A binder for this site on the actinomycete CRP-like cAMP-activated global transcriptional regulator has to cover a long, mostly helical surface where aliphatic and aromatic side chains lie among acids and bases. The chemical problem is to bury the greasy groups without stranding their polar neighbours.

Target sequence: MDEVLTRSELFHGLPTEVIEPVATRLETVSIPRGDVVFSEGELGDALYIVLSGTVELTRRSPGGGESLLAVLGPSDQFGELAVFDPCPRTETATAVTDIRLACVPHSVLRPWIEAHPELGERLLRVLARRLWRTKTSLPDLFFTDVPGRVARMLLHLADKFGSRVAEGVRIKHDLSLERLSRIVGASHETVQKALADFADRGWIRLEDTSMVILDEKQLRRRQR

Starting two-helix minibinder: GFYENLRRHSREMKEKHRELEEAARRYREGRDPERDGEELERAYEEFRDAIEEALDFLEEERRR

Folding the sequences together gives this model.
Amino acid sequence: MDEVLTRSELFHGLPTEVIEPVATRLETVSIPRGDVVFSEGELGDALYIVLSGTVELTRRSPGGGESLLAVLGPSDQFGELAVFDPCPRTETATAVTDIRLACVPHSVLRPWIEAHPELGERLLRVLARRLWRTKTSLPDLFFTDVPGRVARMLLHLADKFGSRVAEGVRIKHDLSLERLSRIVGASHETVQKALADFADRGWIRLEDTSMVILDEKQLRRRQR
Amino acid sequence: GFYENLRRHSREMKEKHRELEEAARRYREGRDPERDGEELERAYEEFRDAIEEALDFLEEERRR
């Protein structure tokens, strides 16, 4: 369908004379509700554009289960990591409803890109932006800044080992920089700087053998 | 050619992204936080460089 395709990230804003030769040669695939389009780890060599229906993208979580990455509808595309070169899929795509997809294999795209370099430019930009965004959607633990991870750690320790006091929550647990650094995944210096900053802000108070959380709300906000 | 350069940049960006994810995984495991943190920072910089090189290639092609 020309309108759905022309709204897609791949084709939007391109001249009709560029779109039509590609669009008229794309194959349509129908997938029943509940069926898998492709699975994480499977070798892929095509991208897809949703023509109708709804697709979910999921990924296996390290702790088990699956994380929902995206819900896609008409004009949305997925699987573009494999467009220039076959590679393992980084997510599972599943039909939530009956769906129709336009299938765009890299073997079909090559001659079109050679004839219309603007398609190749568009696709490389899409790939770059997708990979850049993917690095920011990795689990909080390794892309959240160090102060955010420290805040999360403090809230966790308060929940497990804290005692309610007049000013807030006191943590008497052993808080050596070696242990904190290992839990947070950052250098001793960087963790110490974060704790000092929180103390300067009045969110915590550092004491000789303990720590007091003074402002739990601010720490919860900071951990995000 | 042009297409082969598209493939090269795509492959490089994907490879550096994969290396970044692996470095992040090691960092999360927490076995050597200082060393793993340094490796994560280096992997991030290499990934950023691969992205920038791809975008620079596209800008150069637009001028010609």

All structures and binding effects here are predicted, not measured. Mutations always refer to the binder, and each variant is built on the baseline, the best design so far.

The first variant is p.Met13Tyr + p.Leu58Ala. Met13 lies against target Leu124, Leu127 and Ala128, and Leu58 against target Glu121, Leu124 and Arg125. The pair greatly underperforms the baseline in silico. No reliable bound arrangement emerges, so crowding by tyrosine and a cavity left by alanine are only possible explanations.

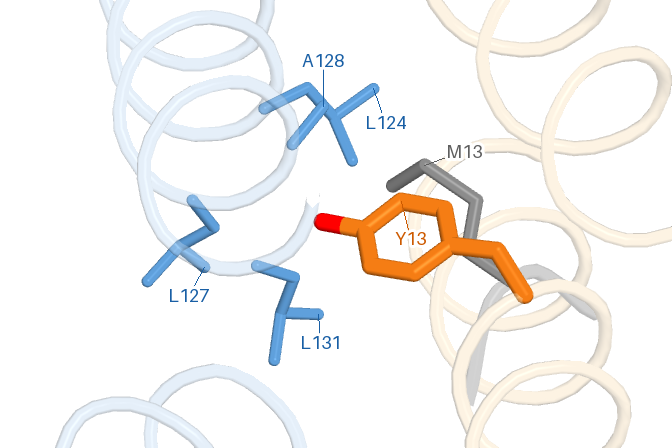
The p.Met13Tyr site, with the old side chain gray, the new one orange, and target Leu124, Leu127, Ala128 and Leu131 blue. The close-ups each come from a single predicted structure, whose polar contacts are dashed; some don't hold up in repeat predictions, and the text doesn't count them.

In p.Glu4Asp + p.Glu21Asp, Glu4 starts out grazing target Arg110, while Glu21 rests on target Leu138. The computed result is about level, and the baseline stays. Asp4 has no lasting partner and Asp21 forms a salt bridge with target Lys135, but binder Tyr44 leaves that lysine, so gains and losses may cancel.

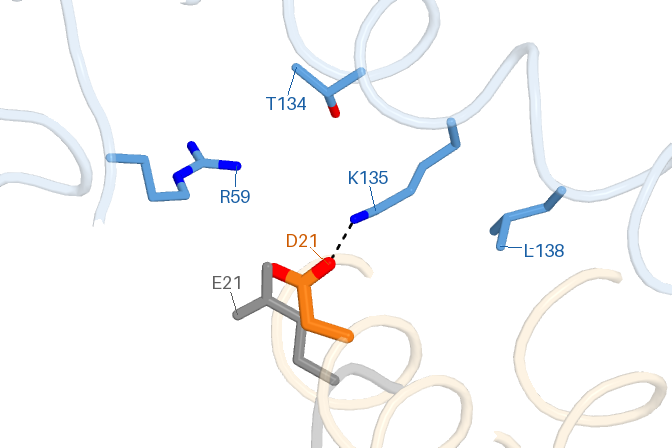
The p.Glu21Asp site with target Thr134, Lys135 and Leu138.

Next, p.Phe2Tyr adds a hydroxyl to a ring that sits on target Pro117. In silico, it outperforms the baseline by a wide margin and is carried forward. Tyr2 keeps the proline contact and hydrogen-bonds to the backbone of target Pro117 and Glu121. The hydroxyl probably anchors this end of the helix without sacrificing ring packing.

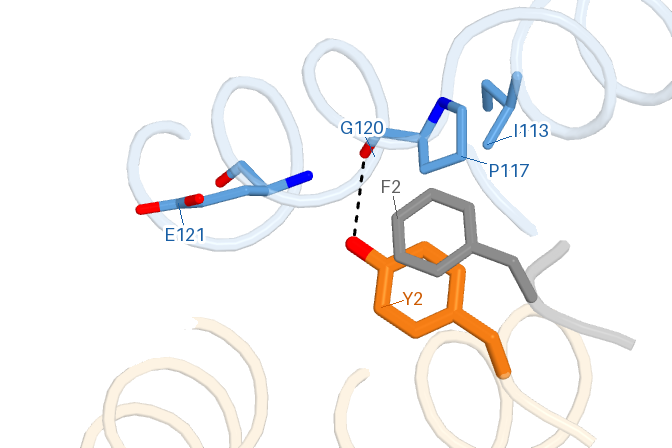
Target Pro117, Gly120 and Glu121 around p.Phe2Tyr.

The variant p.Tyr2Leu + p.Ala54Ser replaces that tyrosine, along with an alanine that just brushes target Leu124. It underperforms in silico. Leu2 still meets target Pro117 but loses the hydrogen bonds, while Ser54 remains marginal. Position 2 is the likelier cause, though the mutations are not separated.

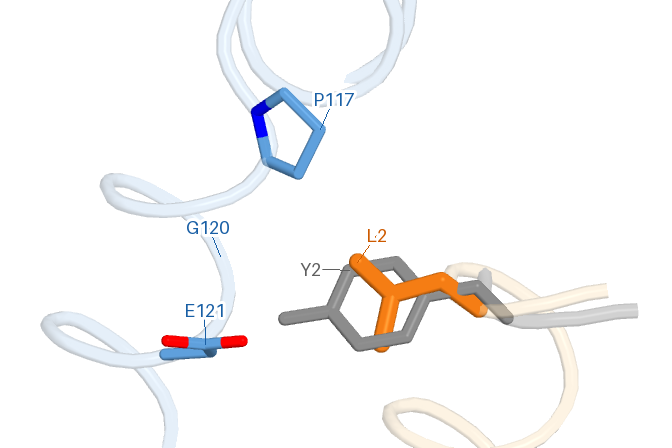
The p.Tyr2Leu site beside target Pro117, Gly120 and Glu121.

With p.Leu20His + p.Arg31His, the mutations fall on a leucine touching target Lys135 and a loop arginine with no regular target partner. This variant outperforms the baseline in silico, and both histidines join Tyr2. His20 contacts target Lys135 and Thr136, while His31 stays off the interface. Binder Glu21 also gains target Thr136, and binder Ala24 gains target Leu141. A polar ring may suit this polar target loop, but neither mutation can be credited alone.

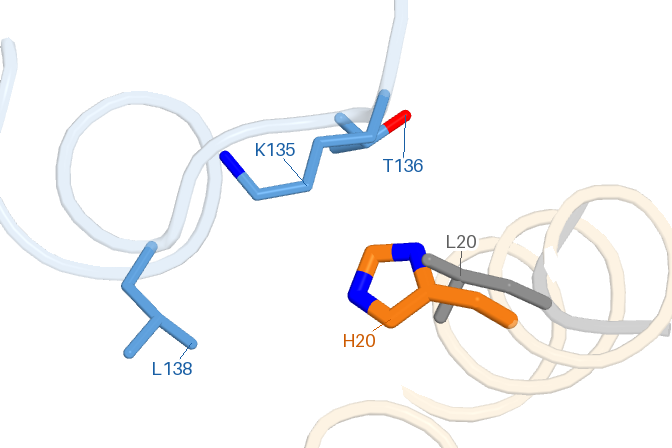
Target Lys135, Thr136 and Leu138 near p.Leu20His.

The charge reversal p.Lys14Glu affects a lysine that lies on target Leu81 and hydrogen-bonds to its backbone. In silico, the variant underperforms. Glu14 still touches the leucine and bonds to target Thr90, but a carboxylate cannot donate to a backbone carbonyl. The new bond seems a poor substitute.

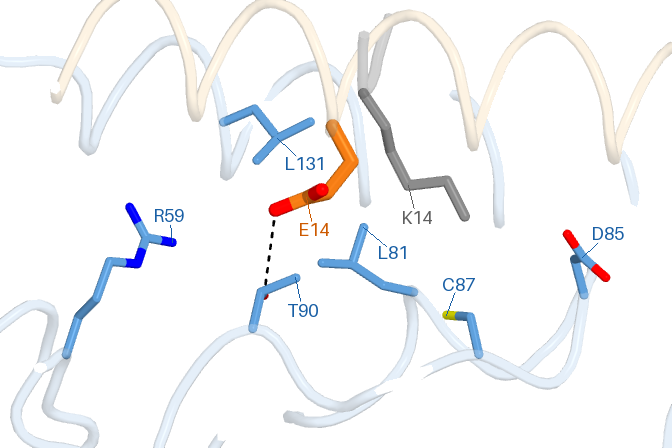
The p.Lys14Glu site with target Leu81, Asp85 and Thr90.

In p.Met13Ala + p.Tyr27Gln, Met13 again starts against target Leu124, Leu127 and Ala128, and Tyr27 against target Phe142. The combination underperforms the baseline in silico. Ala13 only skims target Leu131, and Gln27 finds no stable contact. Lost hydrophobic packing at either position could account for this.

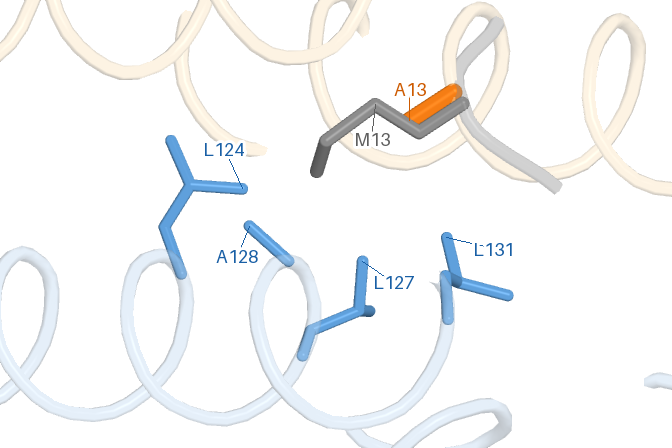
Target Leu124, Leu127, Ala128 and Leu131 around p.Met13Ala.

Another charge reversal, p.Arg25Glu, alters a residue that scarcely reaches target Pro62. Predicted performance is essentially unchanged, and the mutation is not kept. Glu25 settles against the proline while binder Ala24 loses target Leu141, suggesting a minor trade at the rim.

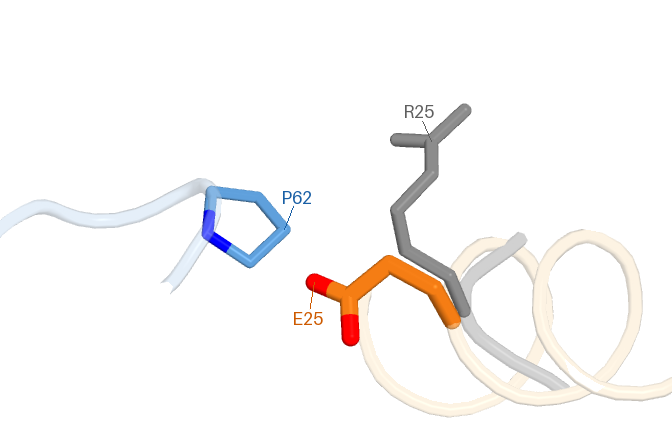
The p.Arg25Glu site beside target Pro62.

The mutation p.Lys14His returns to the lysine bonded to the backbone of target Leu81. It underperforms in silico. Like glutamate, histidine keeps the leucine packing but exchanges the backbone bond for one to target Thr90. New backbone bonds from binder Tyr3 and Arg7 to target Val83 and Phe84 do not compensate. Negative charge therefore cannot explain both results, and lysine's long reach as a donor may be what matters.

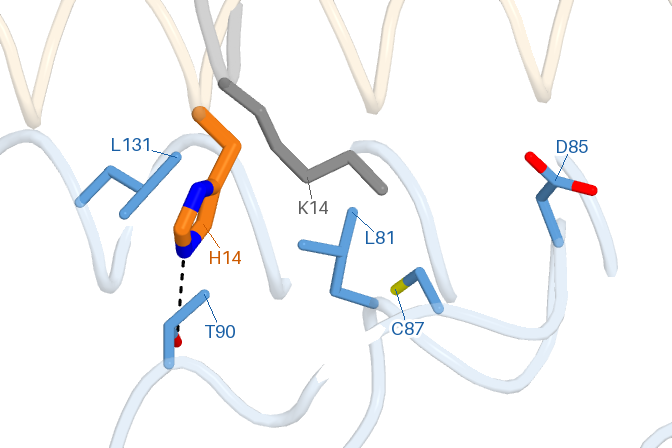
Target Leu81, Asp85 and Thr90 near p.Lys14His.

For p.Tyr27Phe + p.Leu58Phe, the starting contacts are Tyr27 with target Phe142, and Leu58 with target Glu121, Leu124 and Arg125. The variant underperforms severely in silico. Phe27 adds target Leu141, but Phe58 loses target Arg125. Binder Tyr2 also gives up its bond to target Glu121, and binder Leu6 leaves target Leu124. The larger ring at 58 may be wedging this end apart, although its effect is not isolated.

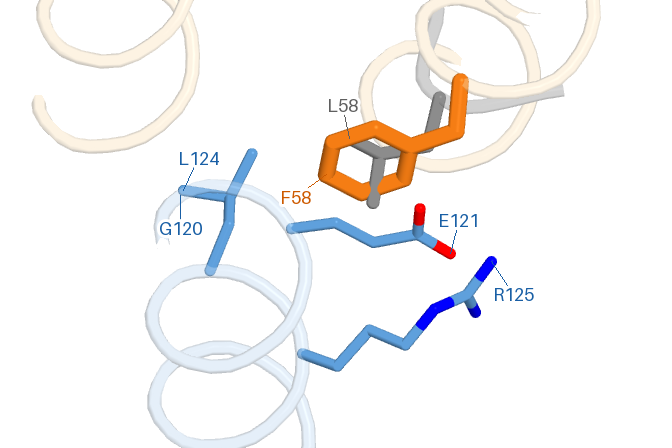
The p.Leu58Phe site with target Glu121, Leu124 and Arg125, the old binder superimposed on the new pose.

The pair p.Leu6Ala + p.His20Leu trims a leucine nestled among target Phe84, Gly120 and Leu124, and reverts the histidine touching target Lys135 and Thr136. In silico, it underperforms by a large margin. Ala6 retains only target Phe84, Leu20 shifts to target Leu138, and binder Tyr2 loses its bond to target Pro117. Both regions appear disturbed, so either mutation may contribute.

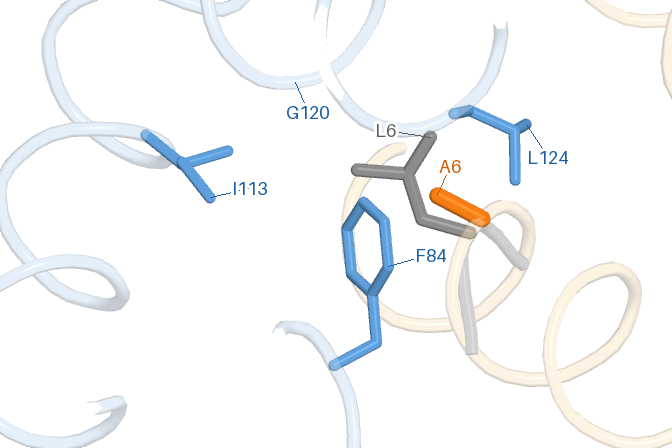
Target Phe84, Gly120 and Leu124 around p.Leu6Ala.

In p.Ser10Trp + p.Lys14Trp, indoles replace the serine against target Phe84 and the lysine bonded to target Leu81. The result underperforms the baseline in silico. Trp10 covers target Leu81, Phe84 and Leu127, and Trp14 meets target Leu81, Thr90 and Leu131. However, the backbone bond disappears again, and binder His9, Met13 and His17 lose interactions with target Leu124, Leu127 and Thr134, respectively. The added bulk plausibly displaces its neighbours.

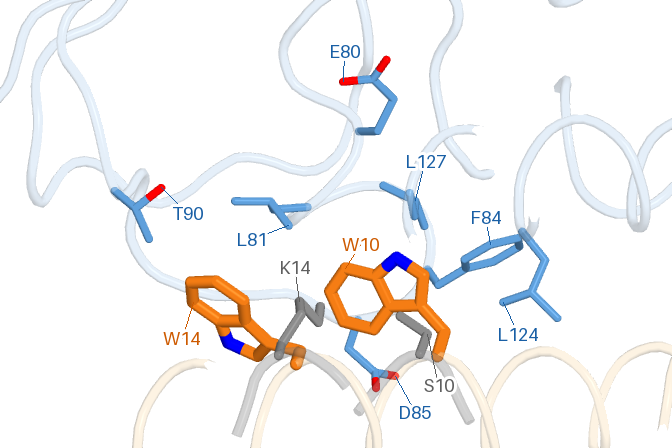
The p.Ser10Trp + p.Lys14Trp sites with target Leu81, Phe84, Thr90 and Leu127.

Next comes p.Tyr3Trp, at a tyrosine that hydrogen-bonds to target His106 and leans on target Arg110 and Ile113. It roughly ties in silico, leaving the baseline in place. Trp3 keeps the packing and extends it to target Phe84 and His106, which may offset the lost hydrogen bond.

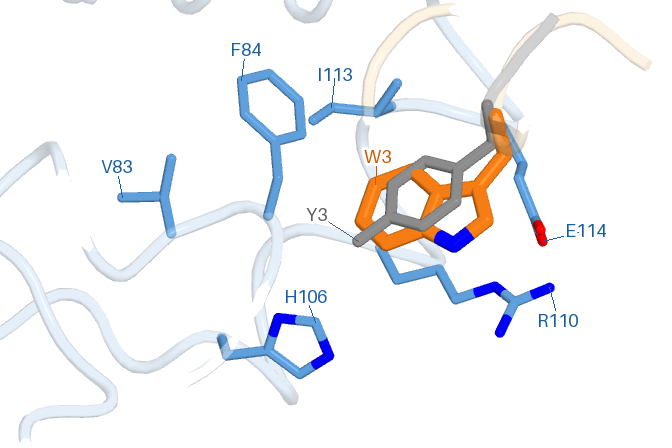
Target Phe84, His106, Arg110 and Ile113 around p.Tyr3Trp.

The variant p.His20Ser + p.Arg62Tyr changes the histidine on target Lys135 and Thr136, and an arginine that pairs with target Glu121 near the like-charged target Arg125. It underperforms in silico. Ser20 holds no consistent contact, and Tyr62 hardly reaches the glutamate. Any relief of repulsion is apparently outweighed by the lost packing, the lost salt bridge, or both.

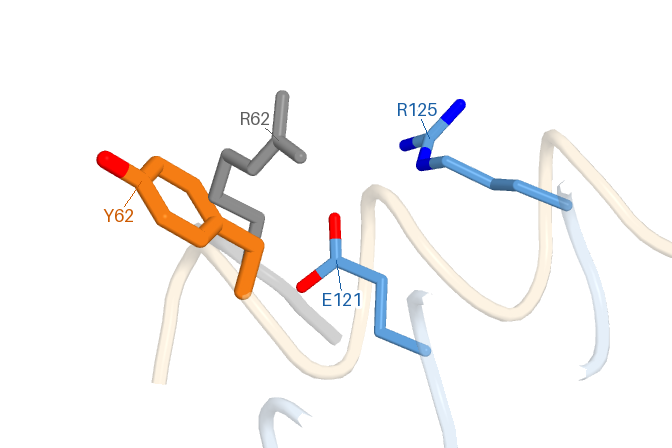
The p.Arg62Tyr site with target Glu121 and Arg125.

Both residues changed in p.Phe47Leu + p.Arg48Ala press against target Trp132, and Phe47 also meets target Leu131 and Lys135. This variant underperforms heavily in silico. Leu47 keeps only the lysine, and Ala48 makes just glancing contact. Although binder Ile51 now reaches the tryptophan, the smaller side chains probably leave its broad ring poorly covered.

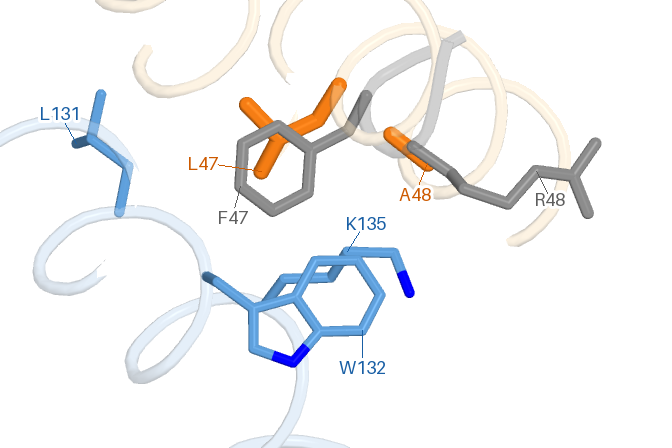
Target Leu131, Trp132 and Lys135 beside p.Phe47Leu + p.Arg48Ala.

With p.Arg11Tyr, the residue replaced forms a salt bridge to target Asp85. The computed outcome is much the same as the baseline, which is retained. Tyr11 has no persistent target contact, so this bridge seems dispensable, perhaps because binder Arg7 also pairs with that aspartate.

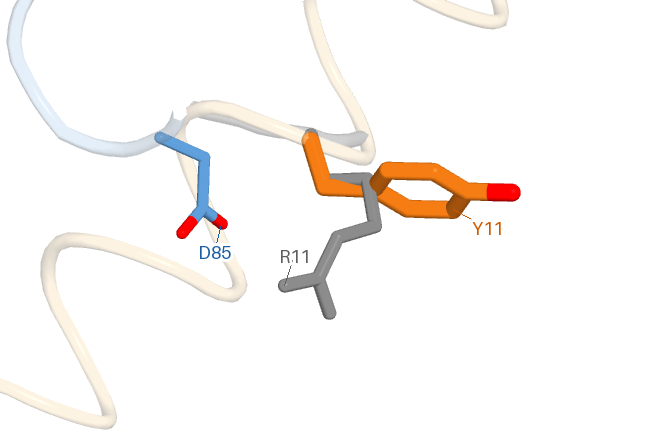
The p.Arg11Tyr site beside target Asp85.

In p.Arg48Gln + p.Leu58His, Arg48 starts on target Trp132, and Leu58 on target Glu121, Leu124 and Arg125. Together the mutations underperform in silico. Gln48 preserves the tryptophan contact, but His58 loses target Arg125, and binder Tyr2 loses its bond to target Glu121. The same losses accompany Phe58, suggesting that a flat ring fits here less well than branched leucine.

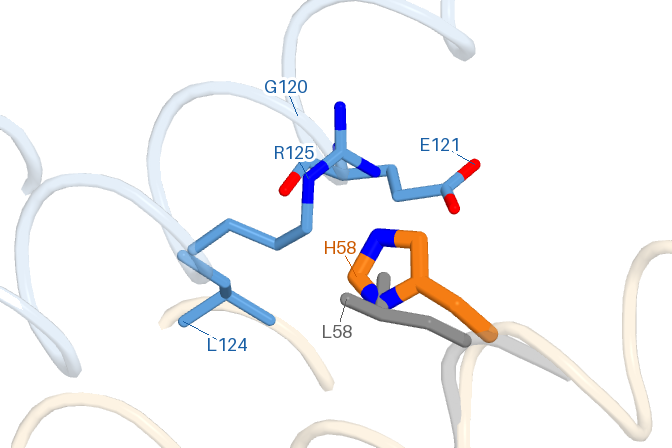
Target Glu121, Leu124 and Arg125 around p.Leu58His.

The best design overall carries p.Phe2Tyr + p.Leu20His + p.Arg31His. It far outperforms the start in silico, and its interface is predicted with confidence.

Final sequence: GYYENLRRHSREMKEKHREHEEAARRYREGHDPERDGEELERAYEEFRDAIEEALDFLEEERRR

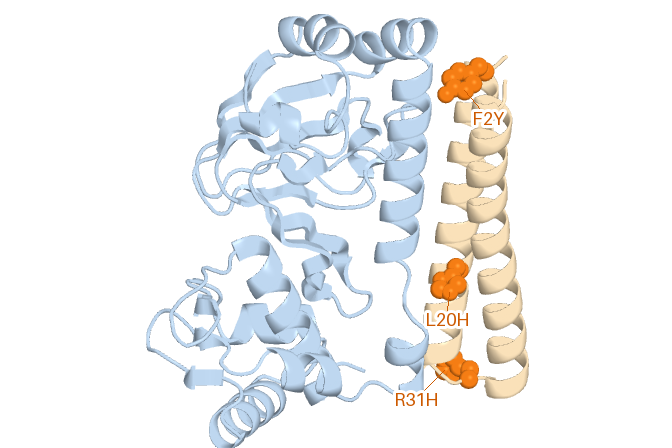
The whole final complex, with the target pale blue, the binder pale orange and side chains that differ from the start as orange spheres.

The predictions favor a closely fitted hydrophobic core held by well-placed hydrogen bonds. The clearest preferences are binder Tyr2, whose ring and hydroxyl engage target Pro117 and the nearby backbone, and binder Lys14, a long donor reaching the backbone of target Leu81. Paired mutations give less direct support to binder Leu6, Met13 and Leu58 around target Leu124, to aromatic Phe47 and a long side chain at binder position 48 over target Trp132, and to binder His20 beside target Lys135 and Thr136.

Binder positions 4, 11, 21 and 25 tolerate the mutations tried, and position 3 accepts either tyrosine or tryptophan. The predictions disfavor variants that shrink the core side chains, put rings at 13 or 58, load 10 and 14 with tryptophan, or give up the backbone hydrogen bonds made from 2 and 14.